# Reading a nanobody's interface with Cas2, swap by swap

The starting design was a 124-residue nanobody set against Cas2, a CRISPR-associated endoribonuclease from Gammaproteobacteria. All structures and binding outcomes here were predicted by a model, and none was measured in an experiment.

Target sequence: MAKQRLPHIVTYDIAEPKRLQRIHRFLKKVALPLQYSVFLLEADAQRIAQLEQQLATMIHPREDDIRIYPLPNQPDWCAIGRPLWDEGMLLTGMRLPVAAQLKAETFWDEHTRALTRSNS

Starting nanobody: QVQLQESGGGLVQAGGSLRLSCTTSGFTGDVNGLSWFRQAPGEEREFVGAILTLLELTDYADSVKGRFTISRDNAKNTFYLQMNSLKTEDTAVYYCAKADPDVLEDDPSEYDYWGQGTQVTVSS

Modelled complex:
């Protein structure tokens, strides 16, 4: 019940170039890039709270900002211009391409499983 | 003084298992991330894997996925690298490393603190 996964938009404006690079590389590992400084993540509320905690350690609180916006499930959207992905981006607000969604979900599941099971 | 100390290295036969430990001390707060690297003779340090505890996330190099597992104890001062199904190419000195702020990077230059290393030798 409490593990409803919703798409979220993560956007940021980071003042210092080295911090910007670190945050960009980090987000590329855990989310899908949509535009420069804009990422998409499908996650439940607990995962978003964990992401918020991690990002807070990486920014300068008076110079930087990061915003996370929840979207409804299966959001409507429109893209104009050069496609964001080589293939499969939906223009009419349909779900993300299955391959991109599966990649994001698989990454989180694979990378969190070992931590919770390694109480030896 | 901030320190990282590896332990648990040794000689093991191919197919065997070994568990490395990294004890952290001297940090002024919780240690929320740690990475493992290794270095074979004549080679550069190679990323093995990393853990970001706030995210409950681990990441591994392709060469060790499915065989190696990173974990942390409840006291948050010791991290482990469980190595299973060891191969002779896993022979190396293993290092733990930490950055401030914590990162998930495969580039050694991103890390600020390093342990002294522990030797792992896998015999055929």

Residues are numbered sequentially along each chain, without an antibody numbering scheme.

The nanobody met Cas2 mainly through two loops. In CDR2, Leu52 rested on target Phe26 and Leu54 on target Gln53, while Leu55 nestled among target Phe26, Gln50, Leu51, Gln54 and Trp108. Other CDR2 residues and framework Ser71 lay along the target's C-terminal stretch.

In CDR3, Pro101 sat against target Met58 and Leu104 against target Lys29. The binder's Glu105 formed a salt bridge with target Arg25, and its Glu110 paired with target Arg22 and Arg25.

Each variant was built on the best design so far, called the parent sequence.

## 1. p.Asp59Thr

Judged against the parent sequence, the p.Asp59Thr variant's predicted hold was neither firmer nor looser. Asp59 in CDR2 had only grazed target Lys29 and His111, whereas threonine settled against His111. The pose shifted, giving binder Thr58 hydrogen bonds to target Thr112 but costing contacts with target Phe26, Trp108 and Lys29. Gains and losses may have cancelled, and the swap was not kept.

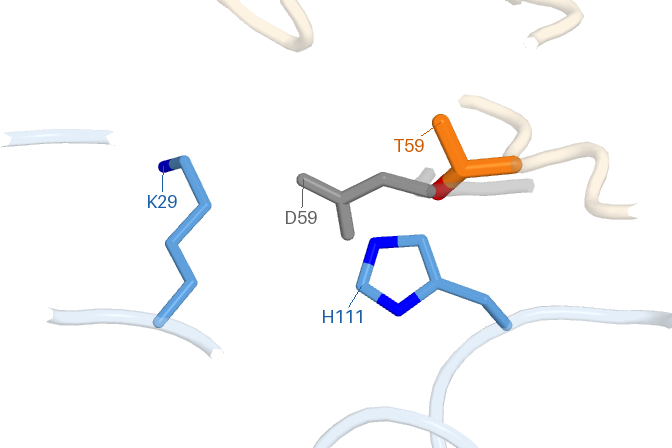
The p.Asp59Thr swap beside target Lys29 and His111, with the old side chain gray, the new one orange and target residues blue. The close-ups each come from a single predicted structure, whose polar contacts are dashed; only those that persist from model to model count as bonds in the text.

## 2. p.Glu105Tyr

The p.Glu105Tyr swap was expected to weaken the complex severely. Glu105 in CDR3 had lain against target Arg25 and paired with its positive charge. With neutral, bulky tyrosine there, the model could not place the nanobody reliably, so the lost salt bridge was a likely but unconfirmed cause.

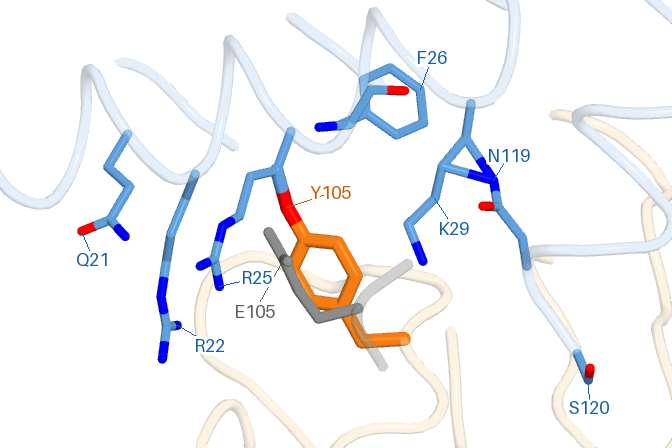
The p.Glu105Tyr swap near target Arg22, Arg25, Phe26 and Lys29.

## 3. p.Leu52Ser

Given p.Leu52Ser, the model expected greatly diminished binding. Leucine had offered a hydrophobic surface to the ring of target Phe26, which small, polar serine would struggle to replace. No dependable pose emerged, and Leu52 stayed.

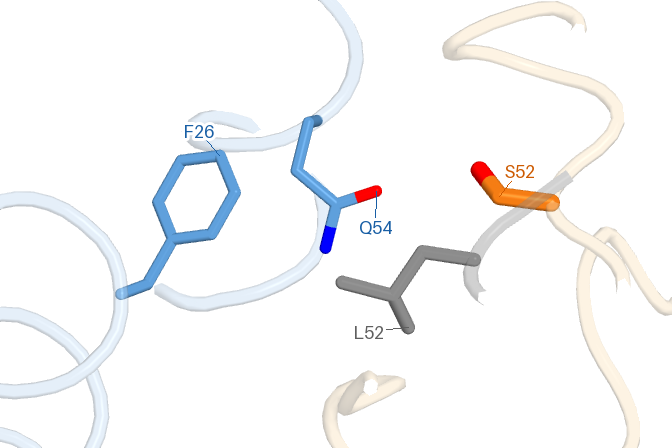
The p.Leu52Ser swap with target Phe26 and Gln54.

## 4. p.Leu54His

Per the model, binding after p.Leu54His fell far below that of the parent sequence. Leu54 had leaned on target Gln53, and the variant's placement was uncertain. Although glutamine has a polar tip, its carbon stem can support a leucine, and histidine's rigid, polar ring may have fitted that surface poorly.

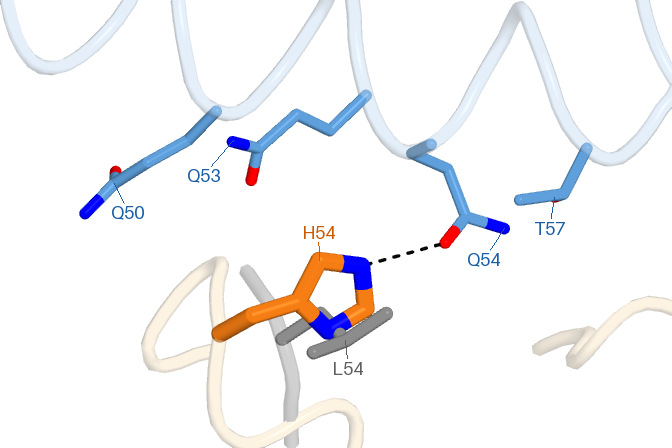
The p.Leu54His swap among target Gln50, Gln53, Gln54 and Thr57.

## 5. p.Thr58Asn

Modeled next was p.Thr58Asn, which appeared to leave binding essentially unaffected. Thr58 in CDR2 had made a backbone hydrogen bond to target His111, while asparagine found no lasting partner. The pose shifted, and binder Leu55 left target Trp108. These C-terminal contacts therefore seemed to contribute little. The parent sequence was retained.

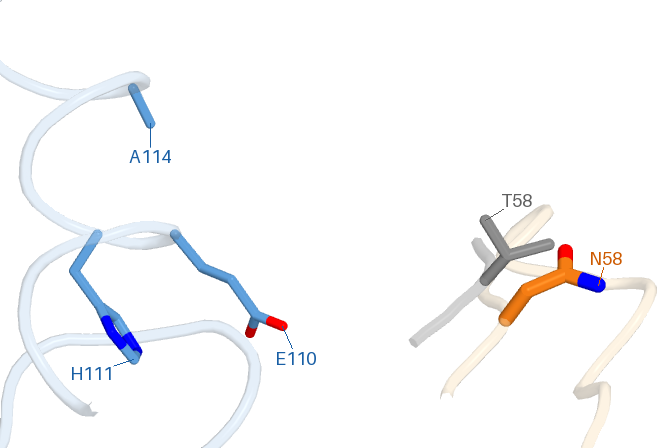
The p.Thr58Asn swap beside target Glu110, His111 and Ala114.

## 6. p.Leu55Asp

Against the parent sequence, the p.Leu55Asp variant's computed hold was far looser. Leu55 had occupied a partly hydrophobic site that included target Phe26, Leu51 and Trp108. Aspartate yielded no trustworthy pose, plausibly because burying a charge there would strip away its water without enough compensation.

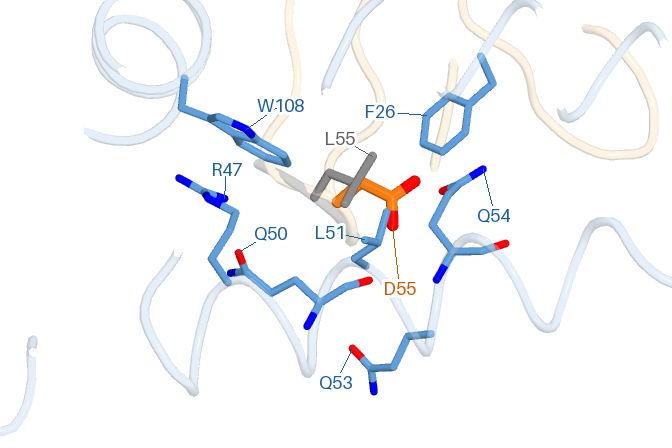
The p.Leu55Asp variant laid onto the earlier pose, with target Phe26, Arg47, Gln50, Leu51, Gln54 and Trp108.

## 7. p.Leu55Val

The p.Leu55Val swap was expected to strengthen the complex. Valine kept leucine's contacts with target Phe26, Gln50 and Gln54 and added Phe107. It gave up target Leu51 and Trp108, along with a backbone hydrogen bond to Arg47.

That exchange did not obviously explain the gain. Taken with the aspartate result, it suggested a site suited to a compact, nonpolar side chain. This variant became the parent sequence.

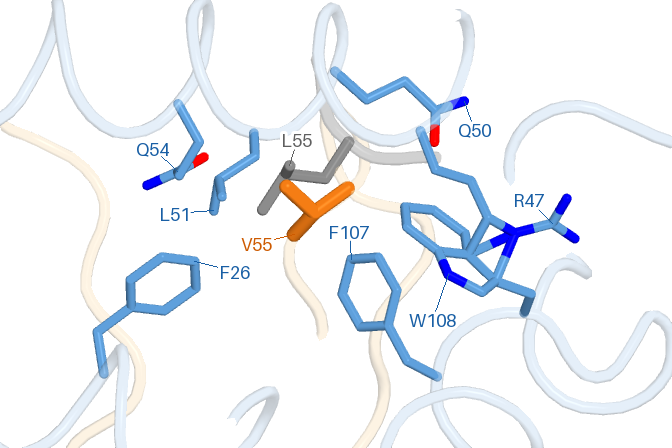
The p.Leu55Val swap among target Phe26, Arg47, Gln50, Leu51, Gln54, Phe107 and Trp108.

## 8. p.Leu104Gln

With p.Leu104Gln, the model expected much poorer binding. Leu104 in CDR3 had rested on target Lys29, but the nanobody now adopted a different pose in which glutamine merely brushed target Arg25. A polar amide may have been a poor partner for lysine's hydrocarbon stem. The swap was dropped.

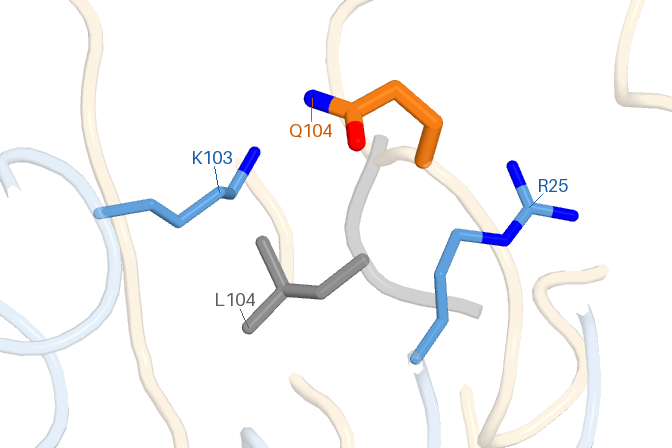
The p.Leu104Gln swap with target Arg25 and Lys103, the old binder laid onto the new pose.

## 9. p.Leu52Tyr

Relative to the parent sequence, predicted binding moved downward after p.Leu52Tyr. Leu52 by now touched target Phe26 and Gln54, and tyrosine kept both while reaching Met58. The pose shifted, bringing binder Leu57 onto target Lys29 and taking binder Val55 off target Gln50. The larger ring may have bought its reach at the expense of the loop's fit.

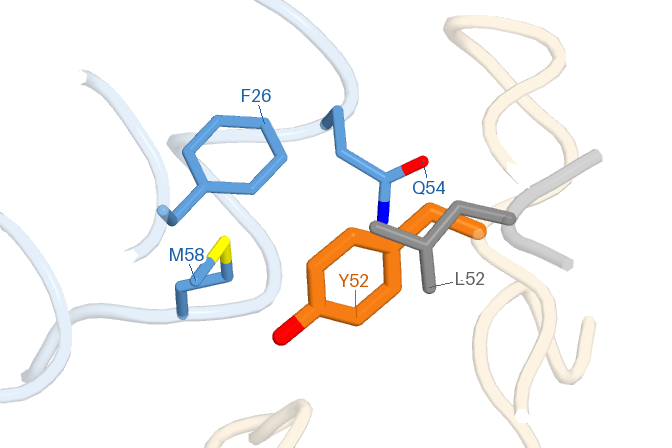
The p.Leu52Tyr swap with target Phe26, Gln54 and Met58.

## 10. p.Glu105Tyr

Modeled on the parent sequence carrying Val55, p.Glu105Tyr appeared to impair binding badly. The swap again removed the salt bridge to target Arg25, and again no convincing pose remained. The same result in both backgrounds supported a need for negative charge here, though tyrosine's bulk could also have mattered.

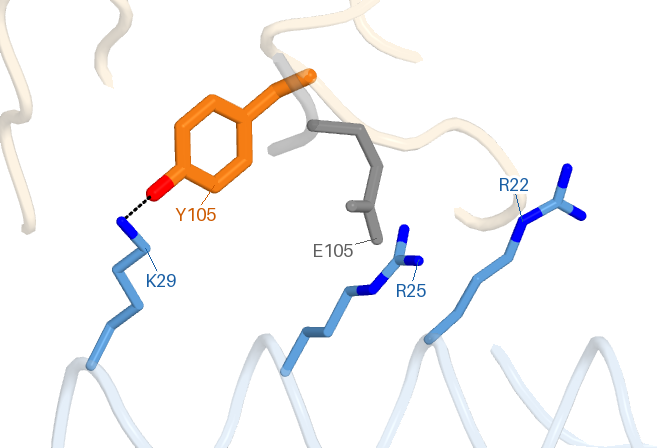
The p.Glu105Tyr swap beside target Arg22, Arg25 and Lys29.

## 11. p.Glu56His

The p.Glu56His variant's predicted hold was about as firm as that of the parent sequence. Glu56 in CDR2 had hydrogen-bonded to target Gln50, which histidine only skimmed. Binder Val55 traded target Gln50 for Leu51, and binder Leu57 picked up target Lys29. The hydrogen bond was apparently either minor or offset by these changes, and Glu56 stayed.

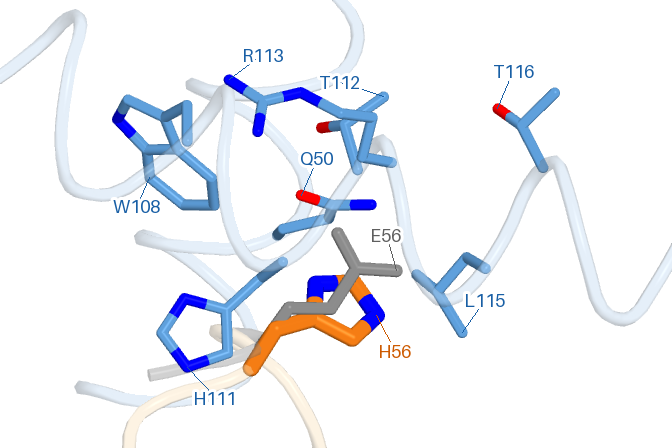
The p.Glu56His swap with target Gln50 and C-terminal residues including Trp108, His111 and Leu115.

## 12. p.Leu52Trp

The p.Leu52Trp swap was expected to weaken the complex. Like tyrosine, tryptophan added target Met58 to leucine's contacts with Phe26 and Gln54. Binder Asn32 and Leu54 gained backbone hydrogen bonds to target Gln54, while binder Val55 gained target Leu51 and lost Gln50.

Both aromatic swaps thus added contacts yet fared worse, hinting that a large ring was awkward to accommodate here.

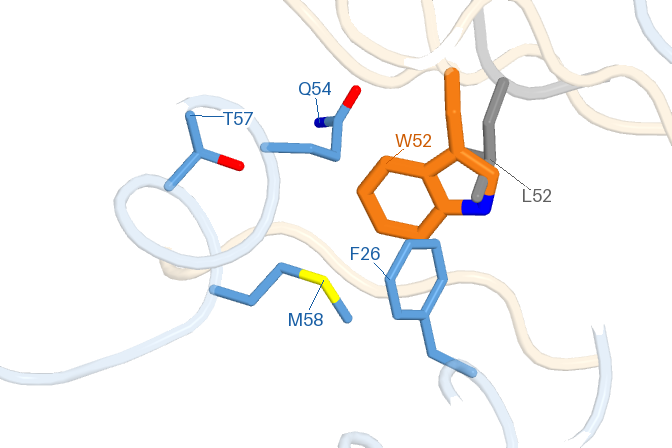
The p.Leu52Trp swap among target Phe26, Gln54, Thr57 and Met58.

## 13. p.Leu52Ser

Given p.Leu52Ser in the Val55 background, the model expected sharply reduced binding. Without leucine against target Phe26 and Gln54, it could not settle on a pose. Across the swaps at this position, losing hydrophobic surface seemed costlier than having too much, and leucine remained the best fit.

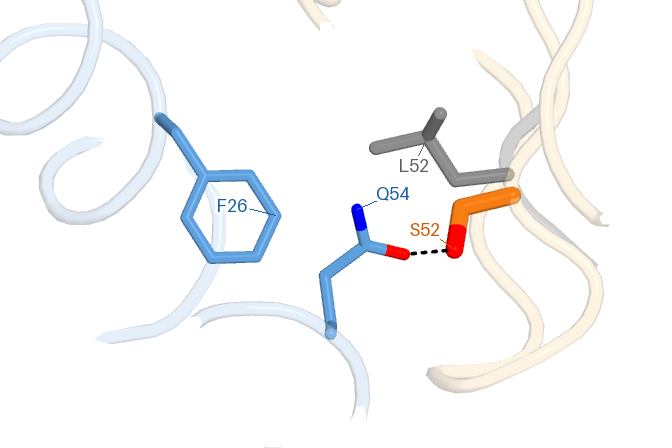
The p.Leu52Ser swap next to target Phe26 and Gln54.

## 14. p.Leu57Lys

Per the model, binding dropped steeply after p.Leu57Lys. Leu57 in CDR2 had lain against target Phe107, and the lysine variant had no reliable placement. The swap put a positive charge at a hydrophobic contact near target Lys29, so poorer packing and repulsion were both plausible causes. Leucine was retained.

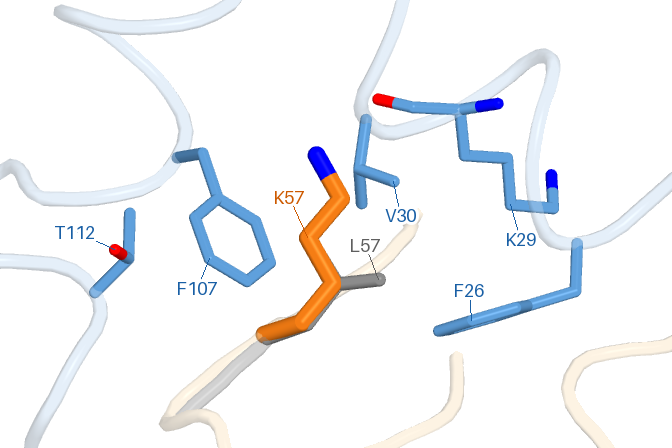
The p.Leu57Lys variant laid onto the earlier pose, with target Phe26, Lys29, Val30, Phe107 and Thr112.

## 15. p.Leu104Ala

When p.Leu104Ala was modeled, it appeared to enhance binding. Alanine preserved leucine's contact with target Lys29 and added a backbone hydrogen bond to it. Binder Leu57 also settled against that lysine, and binder Asp102 gained a backbone hydrogen bond to target Gln54.

A small, nonpolar side chain may have let the CDR3 backbone approach more closely, something the longer, polar glutamine would not have offered. This variant became the parent sequence.

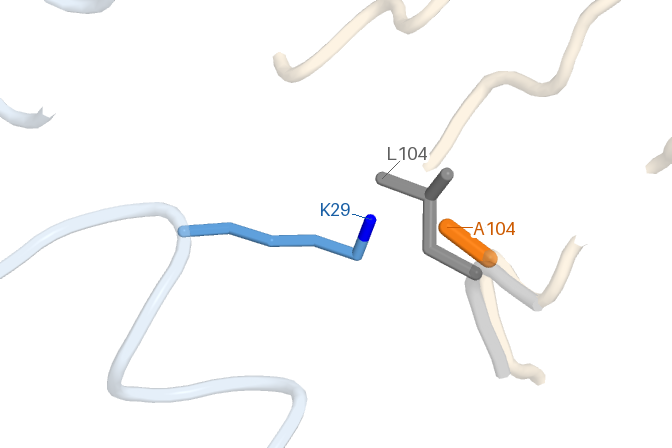
The p.Leu104Ala swap beside target Lys29, the old binder laid onto the new pose.

## 16. p.Pro101Gly

Judged against the parent sequence, the p.Pro101Gly variant's modeled hold was looser. Pro101 in CDR3 had pressed against target Met58, whereas glycine made only glancing contact with target Thr57. New contacts from binder Leu52 to target Gln54 and binder Asp102 to target Thr57 did not compensate. Proline probably supplied both a nonpolar surface and loop stiffness, and it was kept.

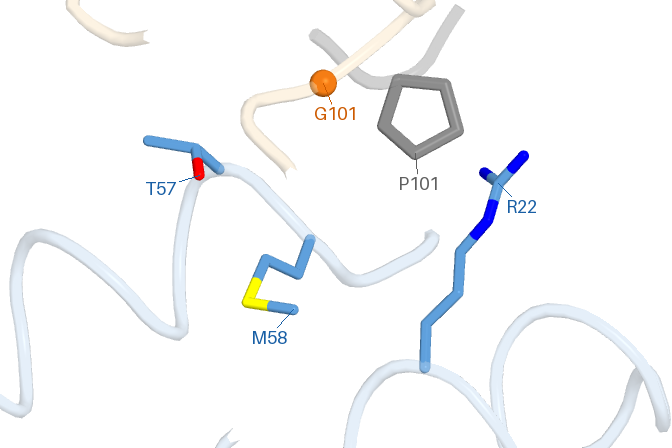
The p.Pro101Gly swap with target Arg22, Thr57 and Met58.

## The best design

The best design carried p.Leu55Val + p.Leu104Ala. Its predicted binding was far better than that of the starting nanobody, although the model was only moderately confident in the interface.

Final nanobody: QVQLQESGGGLVQAGGSLRLSCTTSGFTGDVNGLSWFRQAPGEEREFVGAILTLVELTDYADSVKGRFTISRDNAKNTFYLQMNSLKTEDTAVYYCAKADPDVAEDDPSEYDYWGQGTQVTVSS

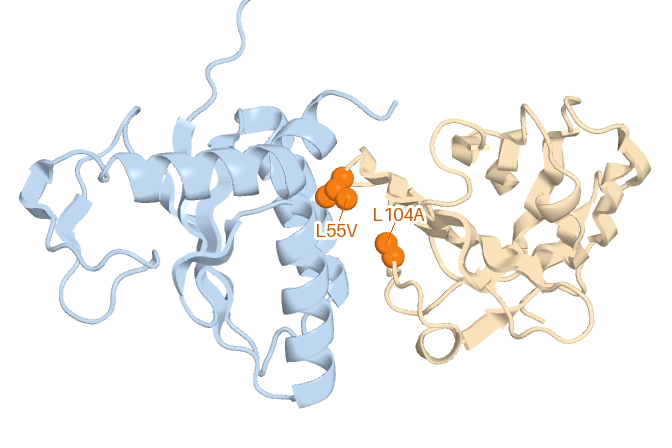
The whole final complex, with Cas2 pale blue, the nanobody pale orange and the side chains of binder Val55 and Ala104 as orange spheres.

## What Cas2 wants from a binder

The predictions favored modestly sized, nonpolar side chains against the target's helices. In CDR2, that meant Leu52 and Val55 on target Phe26, Leu54 along target Gln53 and Gln54, and Leu57 against target Lys29. In CDR3, it meant Pro101 on target Met58 and a small Ala104, whose backbone hydrogen-bonded to target Lys29.

They also favored acidic partners for the target's basic patch. Binder Glu105 paired with target Arg25, and binder Glu110 with target Arg22 and Arg25, though no swap tested Glu110. Binder Asp59 ended up bridging to target Lys29, but like positions 56 and 58 it had tolerated its one earlier swap.

The changes to avoid, by these predictions, were polar or charged replacements at binder positions 52, 54, 55, 57 and 104, large aromatic rings at 52, tyrosine at 105 and glycine at 101. Extra contacts alone were a poor guide: both swaps that improved predicted binding made a side chain smaller while keeping it nonpolar.